Designing a small helical binder for a Bacteroidales sigma-70 factor

The target is an RNA polymerase sigma-70 factor from Bacteroidales, or possibly one domain of it. Proteins of this family direct bacterial RNA polymerase to promoters. The site lies toward the C-terminal end and is mostly helical, with a short loop and a mix of hydrophobic and charged side chains.

Target sequence: MIVDKEKRDTFELLYKTHYKELYIHALSFVRDEEEAKDIVTDVYEYVWKNFEKLDSSVSLRPFLYSLVRSRSLDFLRKEKTKEKFLAYKKTFPEEEEEYVEYEQLIEKVMHIIENMPQQTATVFKKCFIERKKYQEAGDELGISINTVRWHITKAISILRGQMSDVEMILLYAFFLKK

The starting binder has 65 residues: RRFVRFVFQIARDILEDLGSDEAQIMLDYLREMLSSSKPSEKEIEILFEIVADYISYEFTYRKDE

Folding the sequences together gives this model.
Amino acid sequence: MIVDKEKRDTFELLYKTHYKELYIHALSFVRDEEEAKDIVTDVYEYVWKNFEKLDSSVSLRPFLYSLVRSRSLDFLRKEKTKEKFLAYKKTFPEEEEEYVEYEQLIEKVMHIIENMPQQTATVFKKCFIERKKYQEAGDELGISINTVRWHITKAISILRGQMSDVEMILLYAFFLKK
Amino acid sequence: RRFVRFVFQIARDILEDLGSDEAQIMLDYLREMLSSSKPSEKEIEILFEIVADYISYEFTYRKDE
Repeated sequence: MIVDKEKRDTFELLYKTHYKELYIHALSFVRDEEEAKDIVTDVYEYVWKNFEKLDSSVSLRPFLYSLVRSRSLDFLRKEKTKEKFLAYKKTFPEEEEEYVEYEQLIEKVMHIIENMPQQTATVFKKCFIERKKYQEAGDELGISINTVRWHITKAISILRGQMSDVEMILLYAFFLKK
Repeated sequence: RRFVRFVFQIARDILEDLGSDEAQIMLDYLREMLSSSKPSEKEIEILFEIVADYISYEFTYRKDE
């Protein structure tokens, strides 16, 4: 089977660009170098398998971070290392079902974005997935910052129409982390 | 029950990053709910709606940084 060269080159760029920071992020949860490497590897394997669903021109950094977080917390739960798990739970409520929901939340968001009007989706991705400033996104698209804000308002309205308030709060946590 | 606390902790982190006077008011309210009486399910729903609405507003008009 012939693998798309553009797909492979894009994947290699994602790997080289983000591997170290994702590894450090995973390590902050699991405190085990080999497991942190496995978690990051699993995240990149997931991205590879689902690559055709992703816009390769858009930064996936926030999505990669959310996947690393979710899988790290799943590891702690499955490890049955009660001391580590209980210490983490004191900071956060029990989230076994919510870790699964978080991955499903991201996939739900990506699906909703894919069904937005094209320019609205493009503006939203540039600002929140690629983390570009609103003016920068406007400059790249040849539209005013007010037009960018209009598209962001529209995108948020569409998302809120299909997501609960709790899901929106969780989504904002994903996008507000820099 | 612990899920609600987790979401409130996430909302707290977002509000601290925003840093506005309105966000501080919401932070004070969140702290009170987490530390004191058991809020009703309706009170929890209204708070999540208010926080989601405020964060959506800040997202839309976020300063260009």

The structures and outcomes here all come from a computer model, so read them as plausible predictions that no experiment has checked. Each variant is built on the current lead, meaning the best design so far, and compared with it. Residues belong to the binder unless I label them as the target's.

The first variant combines F48L, V51A and F59T, shrinking hydrophobic side chains in helix 3. The model cannot place the starting binder reliably, so the old residues have no known partners. Relative to the start, these swaps make a poorer predicted binder, and its position is still uncertain. Losing nonpolar surface may leave less to bury, though there are no contacts to support that.

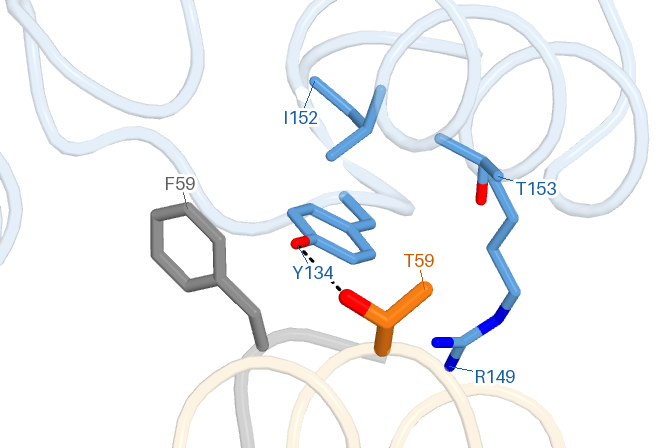
F59T near target Y134, R149, I152 and T153, with the old binder laid onto the new pose, the old side chain gray, the new one orange and target residues blue. These views use one predicted model apiece and draw its polar contacts as dashes; a bond that most other predictions lack is treated as absent in the text.

Next come V7I and I14L in helix 1 and A52M in helix 3, again at positions without established contacts. The calculation predicts weaker binding and finds no dependable pose. The helix 1 swaps are conservative, while methionine needs much more room than alanine, but I can't separate their effects.

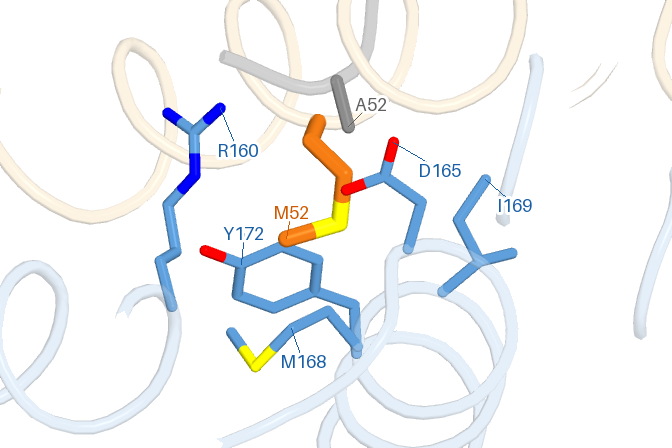
A52M among target R160, D165, M168, I169 and Y172, with the old binder laid onto the new pose.

Another variant takes A52Q and R62K in helix 3, with D64G in the tail, none of which has a known partner to lose. The predicted direction for binding is downward, and docking remains unresolved. Glutamine adds polar bulk, lysine keeps the positive charge and glycine loosens the backbone, yet nothing shows which matters.

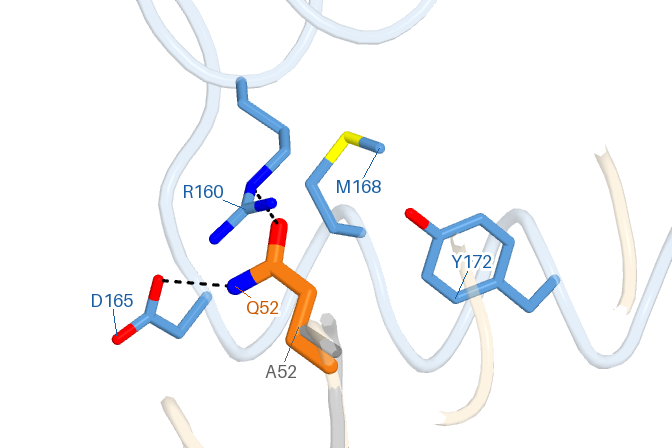
A52Q beside target R160, D165, M168 and Y172, with the old binder laid onto the new pose.

I14F, V51L and A52P follow, still with no starting contacts to go on. Modelled engagement of the target wanes, and no trustworthy pose emerges. Proline in mid-helix removes a backbone hydrogen bond, so A52P is a reasonable suspect, although the larger residues at 14 and 51 could contribute.

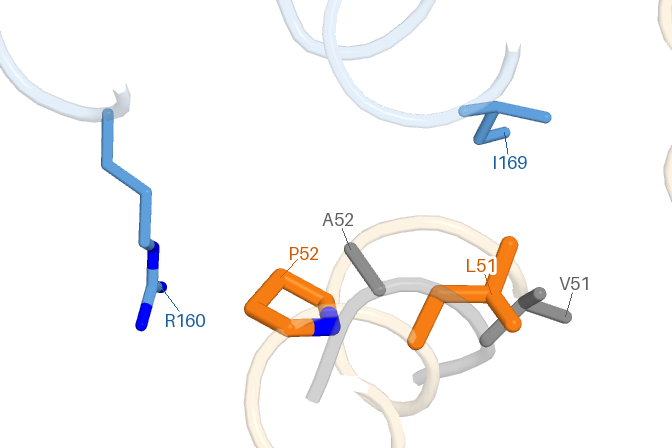
A52P and V51L near target R160 and I169, with the old binder laid onto the new pose.

The next set is A11Y in helix 1 with E49H and D53Y in helix 3, replacing an alanine and two acids whose partners are unknown. Carrying these rings, the binder is predicted to be impaired. It too lacks a reliable placement, leaving the cause open, and the starting design remains the current lead.

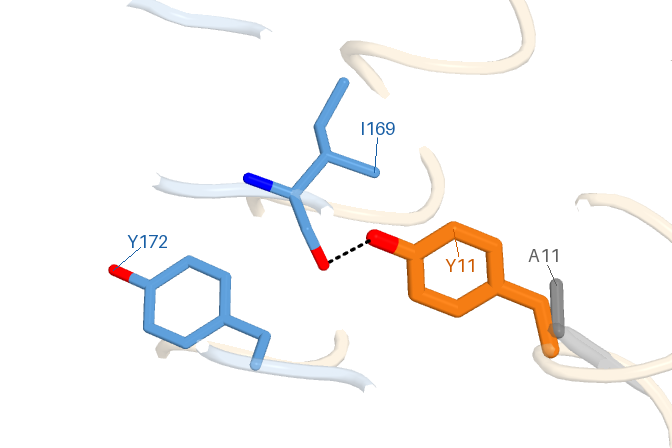
A11Y near target I169 and Y172, with the old binder laid onto the new pose.

Now take F6R in helix 1, E49K in helix 3 and D64R in the tail, which put positive charges in place of a phenylalanine and two acids with no assigned contacts. The combination is predicted to favor binding and becomes the current lead. There is now a credible pose: R6 hydrogen bonds to the backbone of target T91, K49 rests against target D165, and R64 grazes target K178. The added positive charge plausibly suits the target's acidic stretches, even though K49 also sits near the like-charged target R160. No single swap can take the credit.

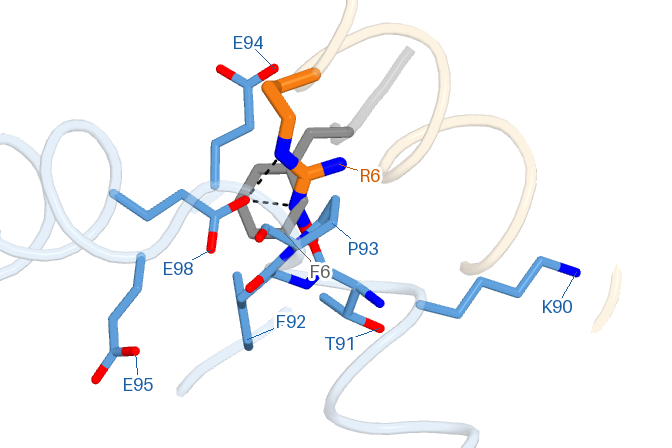
F6R beside the target stretch from K90 to E95, along with target E98.

On that background come F3R, I10V and K49R. F3 lies against target E101 and V166, I10 only brushes target T91, I169, L170 and A173, and K49 sits by target D165 and R160. The result is an equivalent predicted binder, so the current lead stays. R3 and R6 form salt bridges to target E101, R6 also touches target E98, and V10 packs against target L170. R49 bridges to target D165 but remains near target R160. The new ion pairs may merely offset the lost phenylalanine packing, since exposed charges already interact well with water.

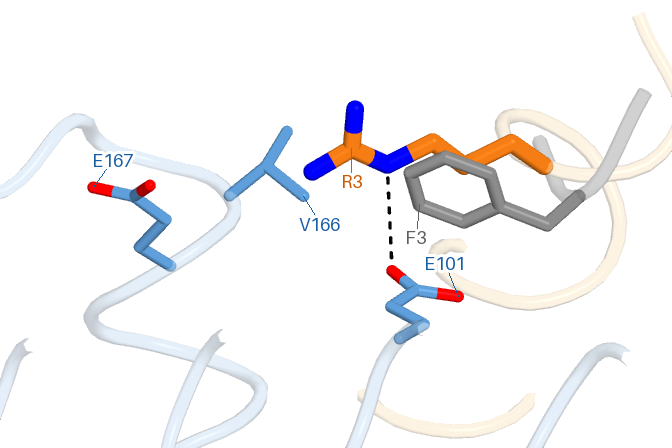
F3R with target E101, V166 and E167.

I10V appears again, this time with D13S and E65Q. Besides the light contacts of I10, the current lead has a salt bridge from D13 to target K90, and its terminal E65 skims target Y134. The model predicts weaker binding and can no longer settle on a pose. Since I10V was tolerated in other company, removing the acids is the likelier cost, either through the lost bridge or through the change at the tail.

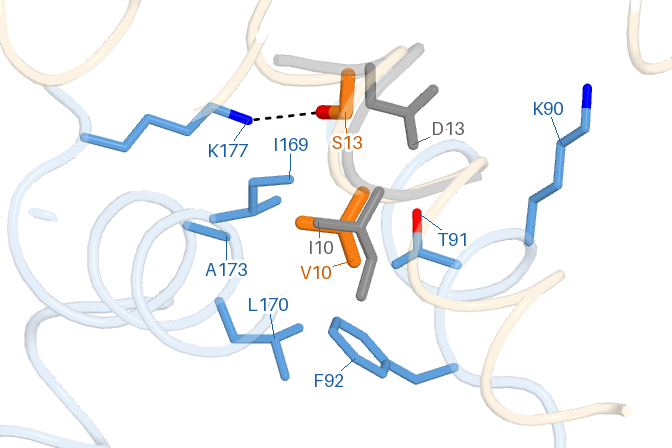
I10V and D13S with target K90, T91, F92, I169, L170, A173 and K177.

The next variant pairs F3R with A11I in helix 1 and T60M in helix 3. F3 contacts target E101 and V166, A11 hardly reaches target I169, and T60 leans on target T153. Predicted binding moves sharply upward, and all three swaps enter the current lead. In a shifted pose, I11 packs against target I169, while M60 lies across target T153, I156 and S157 and makes a backbone hydrogen bond to target T153. R64 gains a backbone hydrogen bond to target R149, and V7 loses its packing on target V166 and I169. R3 only grazes target E97 and E101, and F3R was part of an earlier tie, so I suspect the larger hydrophobic side chains at 11 and 60 do most of the work.

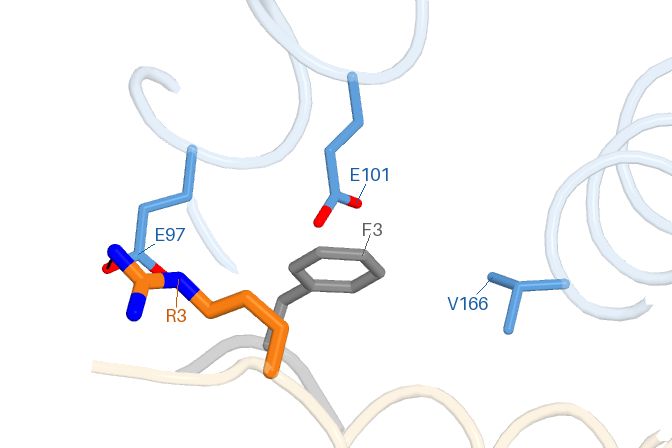
F3R with target E97, E101 and V166.

Then come R3Y, D17Q and K49H, each replacing a charged residue. R3 has those glancing contacts, D17 in helix 1 bridges to target K177, and K49 is close to target R160. Engagement is expected to weaken. The pose moves, with Y3 against target E101 and V166, Q17 against target L176, and H49 hydrogen bonded to target D165. Those contacts look reasonable, but the D17 bridge is gone, F59 leaves target I152, and R64 loses its bond to target R149. Local gains apparently fail to cover these losses, so nothing is kept.

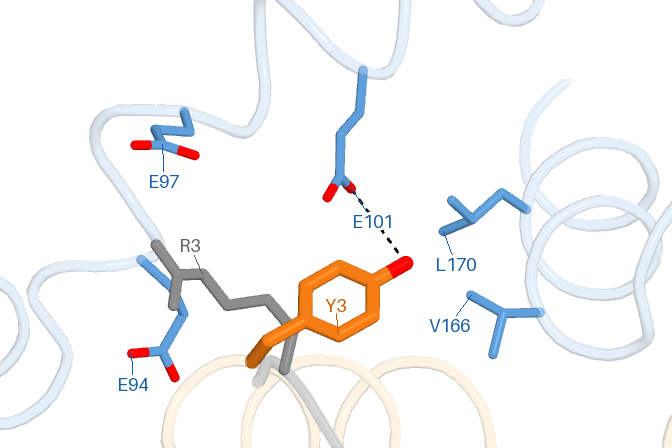
R3Y with target E94, E97, E101, V166 and L170.

Consider I14V, D53E and I55S. I14 in helix 1 packs against target Y172, while in helix 3, D53 bridges to target R160 and I55 covers target I169 and Y172. With these swaps, predicted binding is severely impaired and the pose becomes unreliable. Trimming both isoleucines probably strips a shared hydrophobic patch, especially with a polar serine at 55. Glutamate keeps the charge at 53, though its extra length could disturb the bridge.

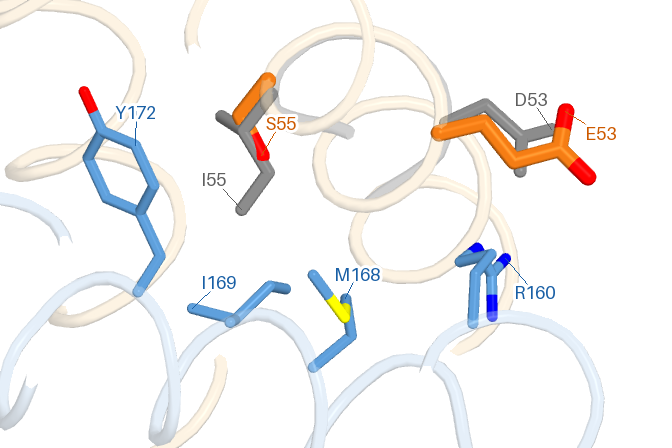
D53E and I55S with target R160, M168, I169 and Y172, the variant laid onto the earlier design's pose.

V7I returns alongside Y61P and K63M at the end of helix 3. V7 just reaches target V166, Y61 has no consistent partner, and K63 only brushes target R149. This set is favorable for predicted binding and becomes the current lead. The pose shifts so that I7 packs against target V166 and L170, and P61 contacts target I156 and makes a backbone hydrogen bond to target Y134. M63 settles among target F128, Y172, F175 and L176, and M60 gains target F128, L171 and Y172. Flexible, nonpolar methionines suit this aromatic surface, which likely outweighs losing the D17 bridge and the packing of F59 on target F128 and I152. Proline is probably easier to accommodate at a helix end than at 52.

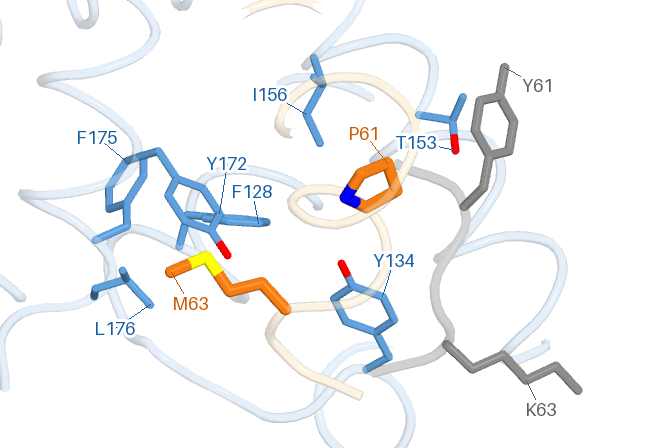
K63M and Y61P with target F128, Y134, T153, I156, Y172, F175 and L176, the old binder laid onto the new pose.

D13S is now combined with Q24K and M26L in helix 2. None of the old residues touches the target consistently in this pose. Relative to the current lead, this is an equivalent predicted binder, and it is not carried forward. The new residues also stay clear of the target, although R2 picks up a salt bridge to target E97. D13 no longer has a bridge to lose, which may explain why serine is tolerated here.

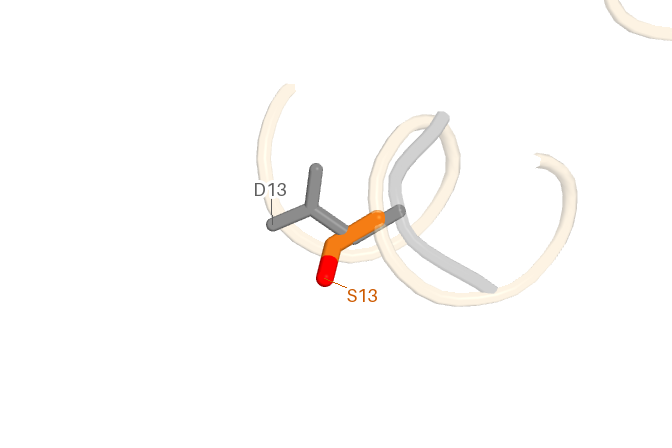
D13S, with no target residue close enough to be drawn.

Next are I11M, S56R and R62E. I11 packs against target I169, while in helix 3, S56 sits against target R160 and R62 skims target Y134. The calculation predicts much weaker binding, with no dependable pose. Arginine at 56 would put a bulky positive group against another arginine, an obvious possible cause. The altered shape at 11 and reversed charge at 62 cannot be excluded.

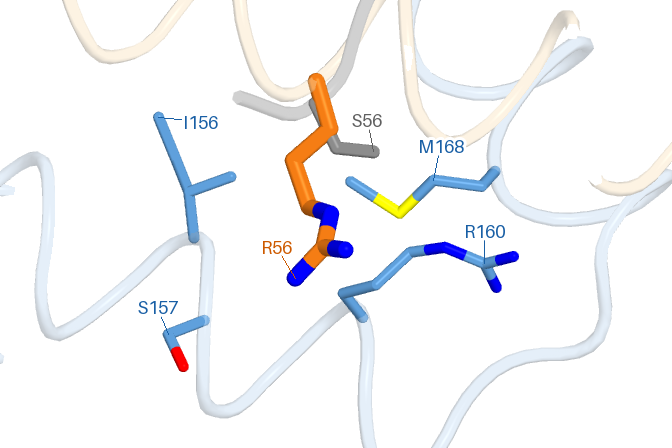
S56R with target I156, S157, R160 and M168, the variant laid onto the earlier design's pose.

Another variant has R6K, A52Y and M60V. R6 touches target E98 and bridges to target E101, A52 sits against target D165, and M60 is surrounded by target F128, I156, M168, L171, Y172 and F175. Predicted binding heads steeply downward, and the model loses the pose. Valine probably cannot fill the methionine's pocket, tyrosine may crowd the space at 52, and lysine offers fewer hydrogen bonds than arginine. Every replacement of A52 has come in a losing variant, but always with other swaps.

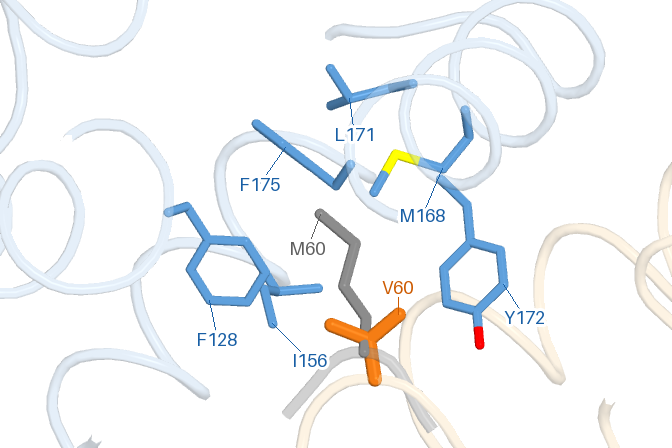
M60V with target F128, I156, M168, L171, Y172 and F175, the variant laid onto the earlier design's pose.

The best design overall therefore carries F3R, F6R, V7I, A11I, E49K, T60M, Y61P, K63M and D64R. It is predicted to bind far better than the start, and the model is confident about its interface.

Final sequence: RRRVRRIFQIIRDILEDLGSDEAQIMLDYLREMLSSSKPSEKEIEILFKIVADYISYEFMPRMRE

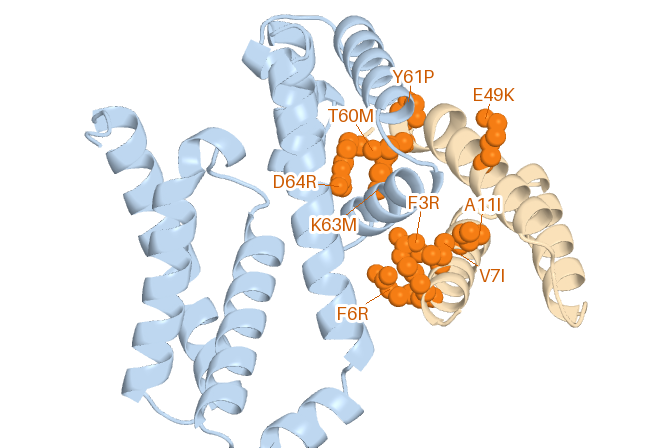
The whole final complex, with the target pale blue, the binder pale orange and side chains that differ from the start shown as orange spheres.

For this target, the predictions favor a hydrophobic face shared by helices 1 and 3. Long, flexible side chains at 60 and 63 fit the surface around target F128, Y172 and F175. Isoleucines at 7, 11, 14 and 55, together with F48, V51 and F59, cover target V166, I169, L170 and Y172.

Around that face, the model favors arginines at 3 and 6 toward target E101, an acid at 53 toward target R160, and small residues at 52 and 56. At the end of the chain, P61 and R64 make backbone hydrogen bonds with target Y134, R64 also bonds to the backbones of target C127 and F175, and E65 pairs with target R149. The predictions argue against shrinking the hydrophobic core, adding bulk or proline at 52, or placing a large positive side chain at 56. Because the swaps came in groups, these preferences are inferences about each position.